# Nanobody variants against an ASCH domain-containing protein

The starting design is a nanobody (VHH) modelled on an ASCH domain-containing protein from Alphaproteobacteria. All structures and outcomes here are computed, with no confirmation by experiment.

Target: MPAPRDALEHFAFGDSPATADALLALVLQGKKTATCWAASQGLKGSAPNARYVVLDGAGAPRAVIESTELVQRRFDEVPADFAAEEGEGDLSRAHWAAVHEDCFTREGTFAPDMALWCERFRLVEIIGEGADQ

Starting design: QVQLQESGGGLVQPGGSLRLSCAASGFTGYTLVESWVRQAPGEGREWVSRISGGGSSIYYADSVKGRFTIARDNVKNTLYLLMDSLKSDDTAVYYCARLVYTGSGPFGSTYWGQGTQVTVSS

This is the structural model for those sequences.
């Protein structure tokens, strides 16, 4: 019979193994409780109250999170509290905007008024080292 | 256009063996992990095995550990699942899945194949 984690959708934060590790560390420290992506990409399997296994940059499961809010916002209307909840840098909206503008520009989707799916989540479980082989 | 195609399923007796294949095409991004996922009738999905894109990390579910082997051929861009000592409980549709960073957002996307049926019965 499948274990609960084996039934959950798996994903990794970021756009590289290094950023996957860095963003995961923020989740494990309790600093990151939100994420966003270009709405043009669709919901990517996200739904309110859904749970996900978060992978590190080597593809190993390290956490289970649960979506608590999923709303669409314009990039230029993302509020400062959401930006701080993404947990990056000095937690300012200005830092959040610079990092995310760079990311969305690399993928060709950036516009100041682009629509984003903005998701809040809570950490449900930390998966220790050695739980994955 | 990206595609994952599974093959190698079939009917096999308990104790038998099968090798599943998953041919991948059209992927341009970085592959973080490739997986085999199974779903029996009326059941949820079970991630039975994963291999990292670099091959350095391999995972098996407890239900298959010691009986199943995941392997990848980078030249053919094909993922394999070698299944030995099959039991009736292994009966399921087996899907391959690939988590890929495509540059289309702040996290990767999972792509799924269409599945191949494995039936273990006497």
């Amino acid at each position: 019979m499948p274990a609960p984690r084996d039934a959950l959708e798996h994903f990794a934060f970021g756009d590289s193994p290094a950023t996957a590790d860095a963003l995961l560390a923020l989740v494990l420290q309790g600093k990151k409780t939100a994420t966003c992506w270009a709405a043009s990409q669709g919901l990517k399997g996200s739904a309110p109250n859904a749970r996900y296994v978060v992978l590190d940059g080597a593809g190993a499961p390290r956490a289970v999170i649960e979506s608590t809010e999923l709303v669409q916002r314009r990039f230029d209307e993302v509020p400062a509290d959401f930006a701080a909840e993404e947990g990056e840098g000095d937690l300012s909206r200005a830092h959040w905007a610079a990092v995310h503008e760079d990311c969305f520009t690399r993928e060709g989707t950036f516009a100041p008024d682009m629509a984003l799916w903005c998701e809040r989540f809570r950490l449900v479980e930390i998966i220790g080292e050695g739980a994955d082989q | 256009q990206v595609q994952l195609q599974e093959s190698g399923g079939g009917l096999v007796q308990p104790g038998g063996s099968l090798r599943l294949s998953c041919a991948a095409s059209g992927f341009t991004g970085y592959t973080l992990v490739e997986s085999w996922v199974r779903q029996a009738p009326g059941e949820g999905r079970e991630w039975v095995s994963r291999i990292s894109g670099g091959g350095s990390s391999i995972y098996y579910a407890d239900s298959v550990k010691g009986r199943f082997t995941i392997a990848r051929d980078n030249v053919k861009n094909t993922l394999y699942l070698l299944m030995d000592s099959l039991k009736s409980d292994d009966t399921a549709v087996y899907y391959c899945a690939r988590l890929v960073y495509t540059g289309s957002g702040p996290f990767g996307s999972t792509y799924w194949g269409q599945g191949t049926q494995v039936t273990v019965s006497s």

Numbering is sequential along each chain, not by an antibody scheme. The binder's CDR3 follows the target's Phe11–Pro17 stretch, forming backbone hydrogen bonds with Ala12 and Gly14. In CDR1, Leu32 and Val33 rest on target Leu55–Gly59. Framework Trp47 lies along target Asp6–His10, and framework Arg45 forms a salt bridge with target Glu9.

1. Phe107→Gly in CDR3 sends computed binding down. The phenylalanine sits against target Phe11, Phe13 and Trp37, and glycine has no side chain to offer this aromatic patch. That loss is the likely cause, though the variant cannot be placed reliably.

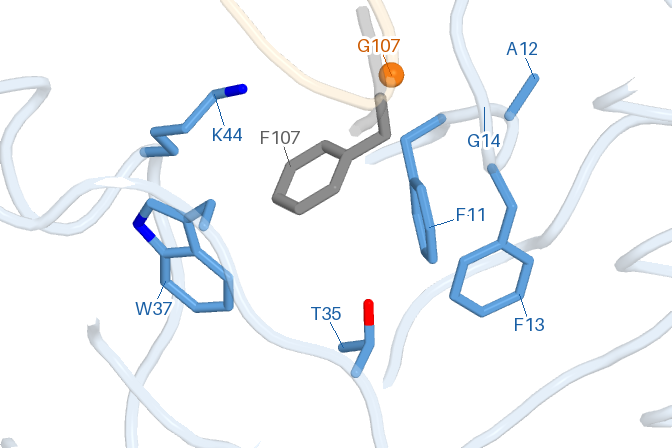
Phe107→Gly, with the old side chain in gray, the new residue in orange, and target residues including Phe11, Phe13 and Trp37 in blue. In every panel, a dashed line is a polar contact in that particular model; the text follows the consensus of the predictions, so the two can differ.

2. Leu32→Ser in CDR1 comes out behind in the prediction. Leucine covers the target's Gly57–Gly59 loop, which a small polar serine probably does less well. The new pose is too uncertain to check this.

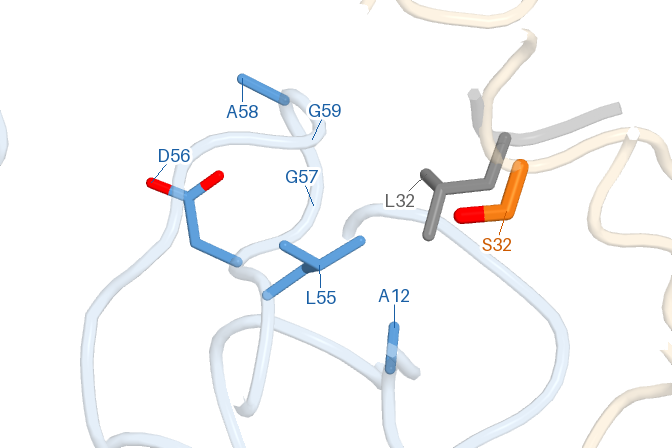
Leu32→Ser beside target Leu55–Gly59.

3. Gly103→Pro in CDR3 leaves computed binding about level, and the change is not kept. Proline leans on target Glu107, which glycine only grazes, but binder Phe107 loses its backbone hydrogen bond to target Gly14. The effects may cancel, or both may be minor.

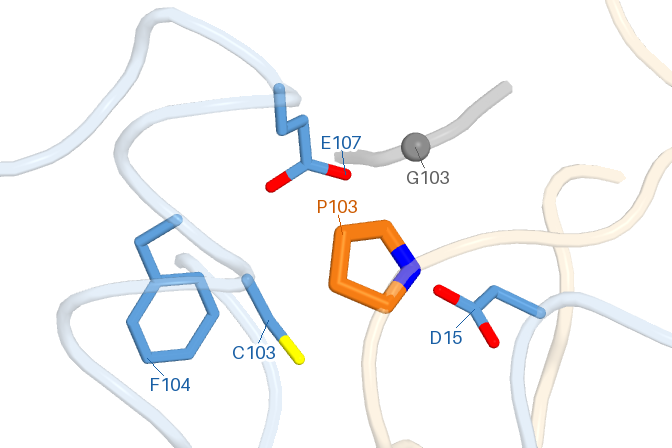
Gly103→Pro near target Asp15 and Glu107, with the old binder laid onto the new pose.

4. With Ser104→Phe in CDR3, the prediction is essentially a tie. Serine skims target Gln41, Lys44 and Glu107, while the ring settles on Arg106 and Glu107 in a target helix. These charged neighbours may offer little hydrophobic reward. Serine stays.

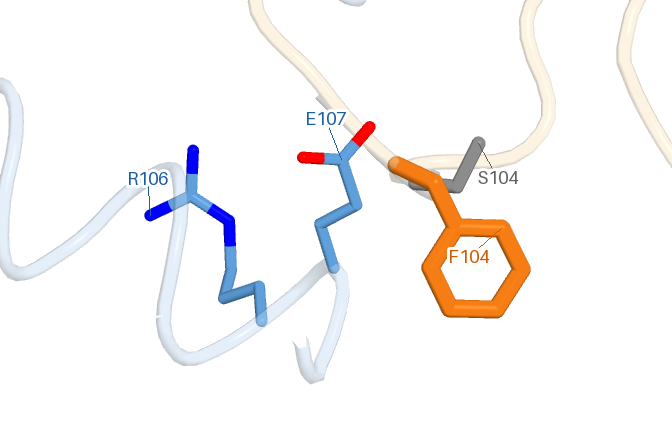
Ser104→Phe by target Arg106 and Glu107, with the old binder superimposed on the new pose.

5. Gly103→Arg makes no real difference to computed binding. Arginine could in principle pair with target Glu107, which glycine brushes, but there is no dependable pose to show a salt bridge. The starting design remains the running best.

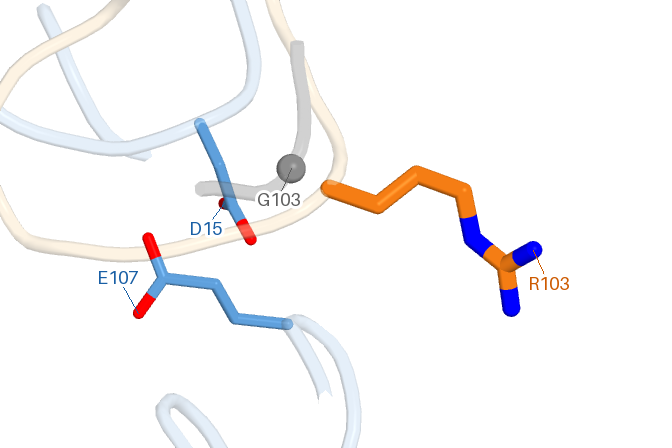
Gly103→Arg with target Asp15 and Glu107.

6. Tyr101→Leu in CDR3 drives computed binding sharply up and gives a new running best. Leucine keeps tyrosine's contacts with target Asp15, Ser16 and Pro17 but leaves Gly14, which also loses its backbone hydrogen bond with binder Phe107. A smaller aliphatic side chain may fit this turn more comfortably, although the contacts alone do not explain so large a gain.

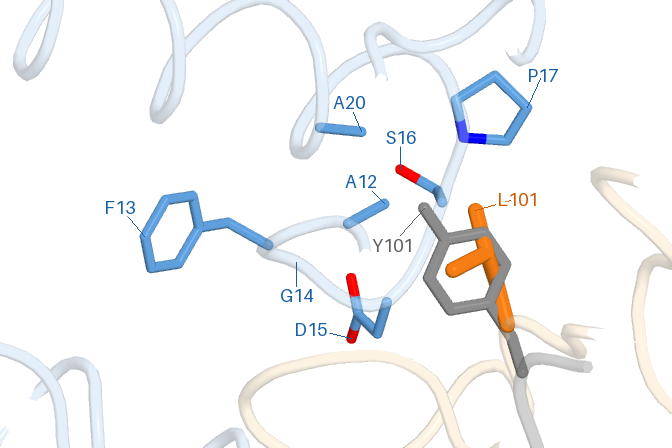
Tyr101→Leu against target Gly14–Pro17.

7. Leu32→Phe falls far behind the new running best in the prediction. Leucine now touches target Leu55, Gly57 and Gly59. A rigid ring may be too bulky here, but the variant yields no trustworthy structure to inspect.

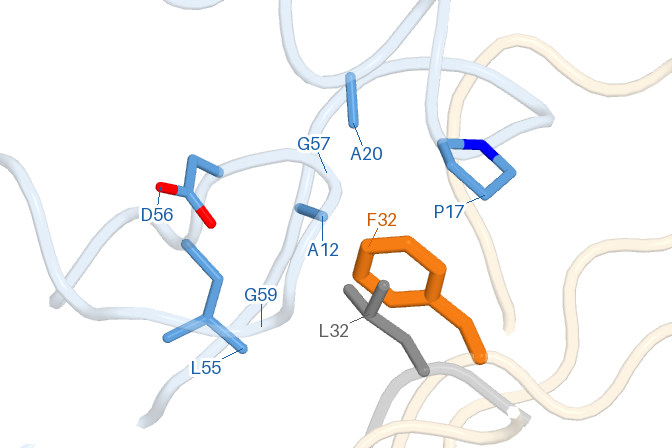
Leu32→Phe near target Leu55, Gly57 and Gly59.

8. Computed binding goes down with Leu32→Asn. Asparagine trades leucine's nonpolar contacts for hydrogen bonds to the backbone of target Asp56 and Gly57. Taken with serine and phenylalanine, this suggests that the site prefers a hydrophobic side chain of moderate size.

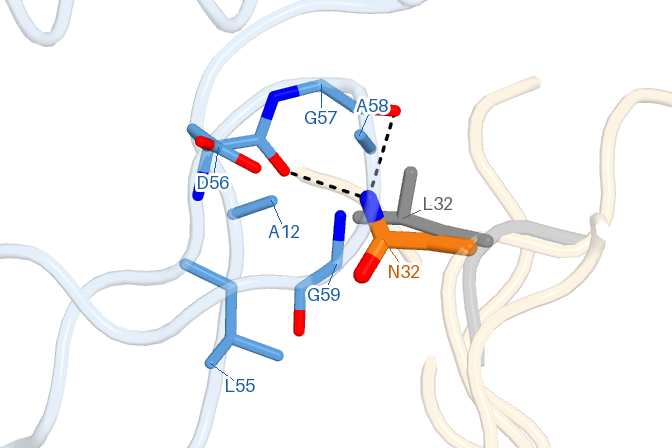
Leu32→Asn alongside target Leu55, Asp56 and Gly57.

9. Phe107→Gly, now on the Leu101 background, again comes out behind in the prediction. Packing against target Phe11, Phe13, Trp37 and Lys44 disappears, while the backbones of binder Gly107 and Gly108 gain hydrogen bonds to Lys44. These apparently cannot make up for an uncovered patch or a looser loop.

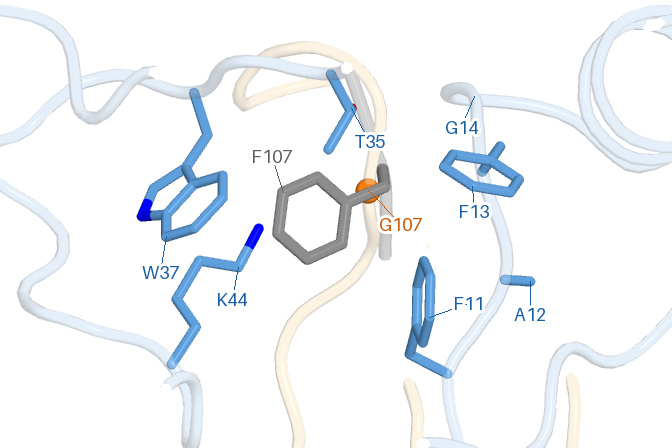
Phe107→Gly among target Phe11, Phe13, Trp37 and Lys44.

10. Thr102→Pro in CDR3 holds computed binding roughly steady and is not carried forward. Proline turns threonine's glancing contact with target Asp15 into closer packing, and binder Ser104 and Gly105 gain hydrogen bonds to target Glu107. Why these additions bring no benefit is unclear.

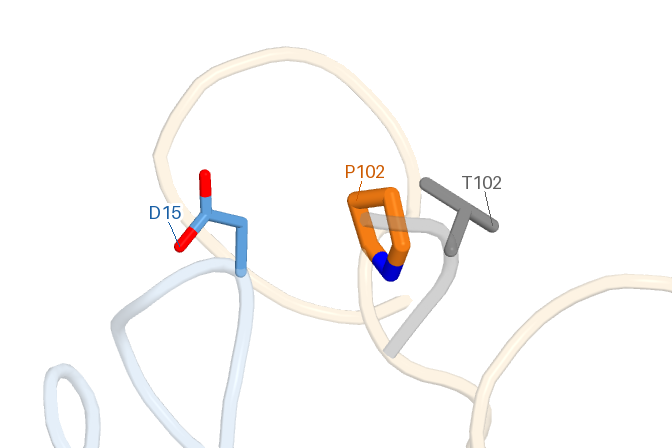
Thr102→Pro next to target Asp15.

11. Thr110→Tyr in CDR3 takes computed binding down. Threonine hardly reaches target His10, whereas tyrosine rests on it and hydrogen-bonds to its backbone. Binder Tyr59 meanwhile loses its packing on target Asp6, so accommodating the ring may disturb the neighbouring interface.

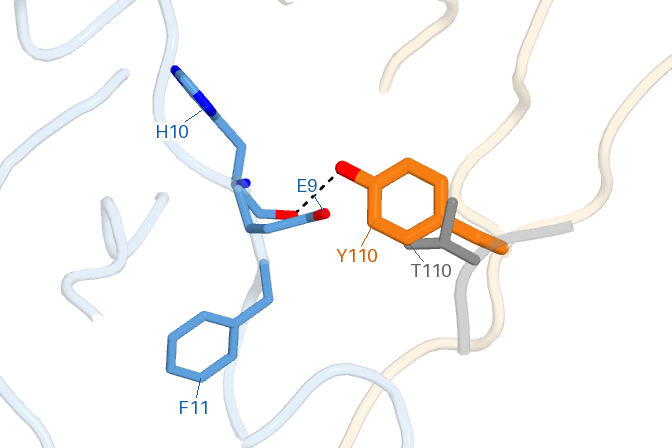
Thr110→Tyr by target Glu9, His10 and Phe11.

12. Ser104→Gly comes out ahead in the prediction and joins Leu101 in the running best. Serine's contact with target Arg106 gives way to a hydrogen bond from the glycine backbone to target Asp15. Binder Gly105 also gains a backbone bond with target Cys103. Glycine's wider range of backbone angles plausibly lets the loop settle closer.

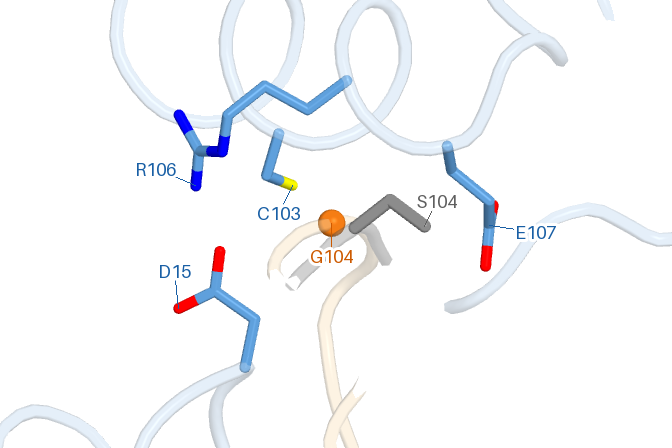
Ser104→Gly with target Asp15, Cys103 and Arg106.

13. Gly108→Lys in CDR3 sends computed binding steeply down. Lysine loses glycine's backbone bond with target Ala12 and lies against the like-charged target Lys44. Binder Gly103 loses its hydrogen bonds to target Asp15 and Arg106, as does binder Gly105 with target Cys103. Bulk, repulsion or both seem to dislodge the loop.

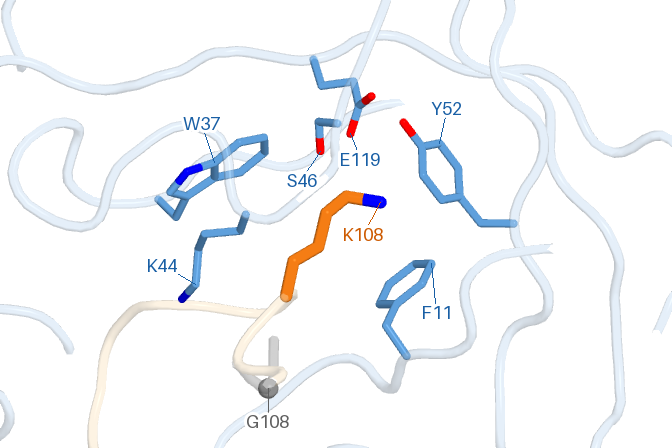
Gly108→Lys near target Phe11, Trp37 and Lys44, with the old binder overlaid on the new pose.

14. In CDR1, Val33→Thr ends up behind in the prediction. Threonine keeps valine's contact with target Gly59 but loses Leu55, probably because a hydroxyl suits that hydrocarbon less than a methyl does. Binder Arg50 also loses its salt bridge to target Asp132, and binder Gly103 its bonds to target Asp15 and Arg106.

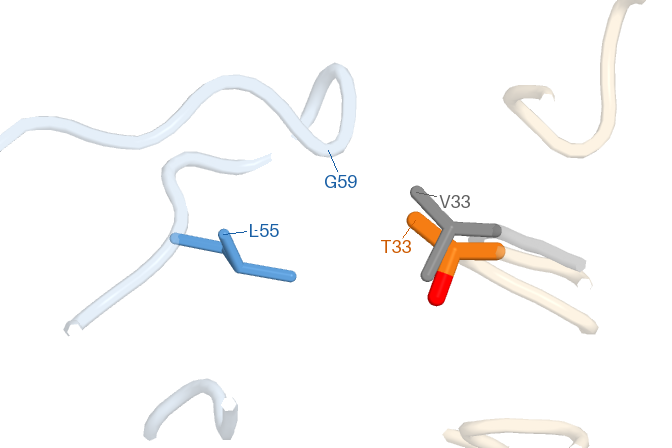
Val33→Thr beside target Leu55 and Gly59.

15. Gly104→Leu lowers computed binding. Leucine meets target Glu107, but glycine's bond to target Asp15 goes, along with the one between binder Gly105 and target Cys103. Backbone freedom appears to be worth more here than side-chain contact.

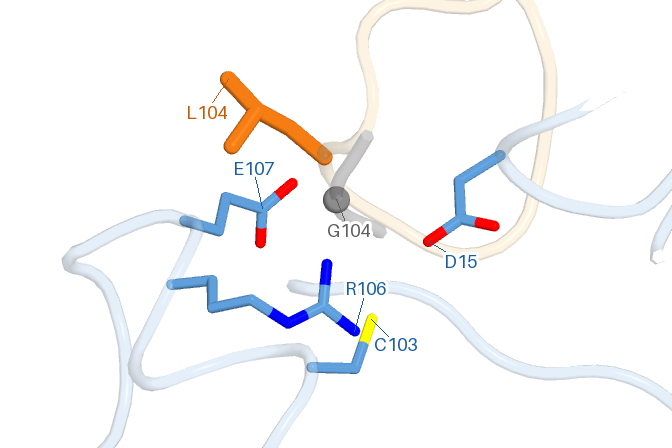
Gly104→Leu near target Asp15, Cys103 and Glu107.

16. With Phe107→Gln, computed binding goes up and the change is kept. Phenylalanine touches target Phe11, Phe13, Trp37 and Lys44, while glutamine retains only Phe13, so the contacts do not account for the gain. Since glycine fares poorly here, a side chain seems useful, and a slimmer, more flexible one may be easier to accommodate.

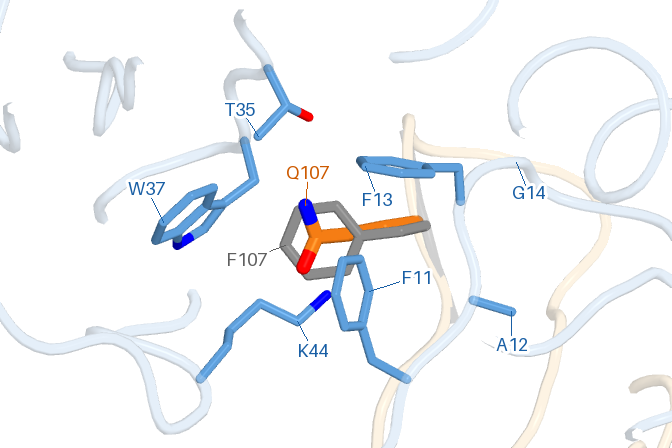
Phe107→Gln among target Phe11, Phe13, Trp37 and Lys44.

The best design overall carries Tyr101→Leu, Ser104→Gly and Phe107→Gln. It comes out far ahead of the start in the prediction, with a confidently modelled interface.

Final design: QVQLQESGGGLVQPGGSLRLSCAASGFTGYTLVESWVRQAPGEGREWVSRISGGGSSIYYADSVKGRFTIARDNVKNTLYLLMDSLKSDDTAVYYCARLVLTGGGPQGSTYWGQGTQVTVSS

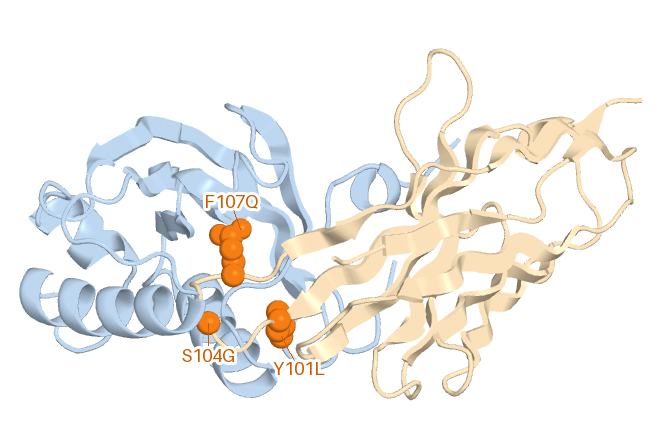
The whole final complex, with the target pale blue, the binder pale orange, and side chains that differ from the start as orange spheres.

Against this target, the predictions favor a CDR3 that holds on largely through its backbone. Binder Gly103, Gly104, Gly105, Pro106 and Gly108 form hydrogen bonds across the target's Ala12–Asp15 loop, Lys44 and the helix bearing Cys103 and Arg106. Of the residues tried, glycine does best at binder positions 104 and 108, leucine at 101 and glutamine at 107. Changes at 102 and 103 make little difference where tested.

In CDR1, they favor the aliphatic Leu32 and Val33 against target Leu55–Gly59. Binder Arg45, Trp47, Arg50 and Tyr59 add modelled contacts near the target's termini, though no variant tests them.

The changes predicted to weaken binding, and so worth avoiding, are polar residues at binder positions 32 and 33, phenylalanine at 32, leucine at 104, glycine at 107, lysine at 108 and tyrosine at 110. A new contact is a poor guide by itself, especially when it costs CDR3 its backbone hydrogen bonds around the loop tip.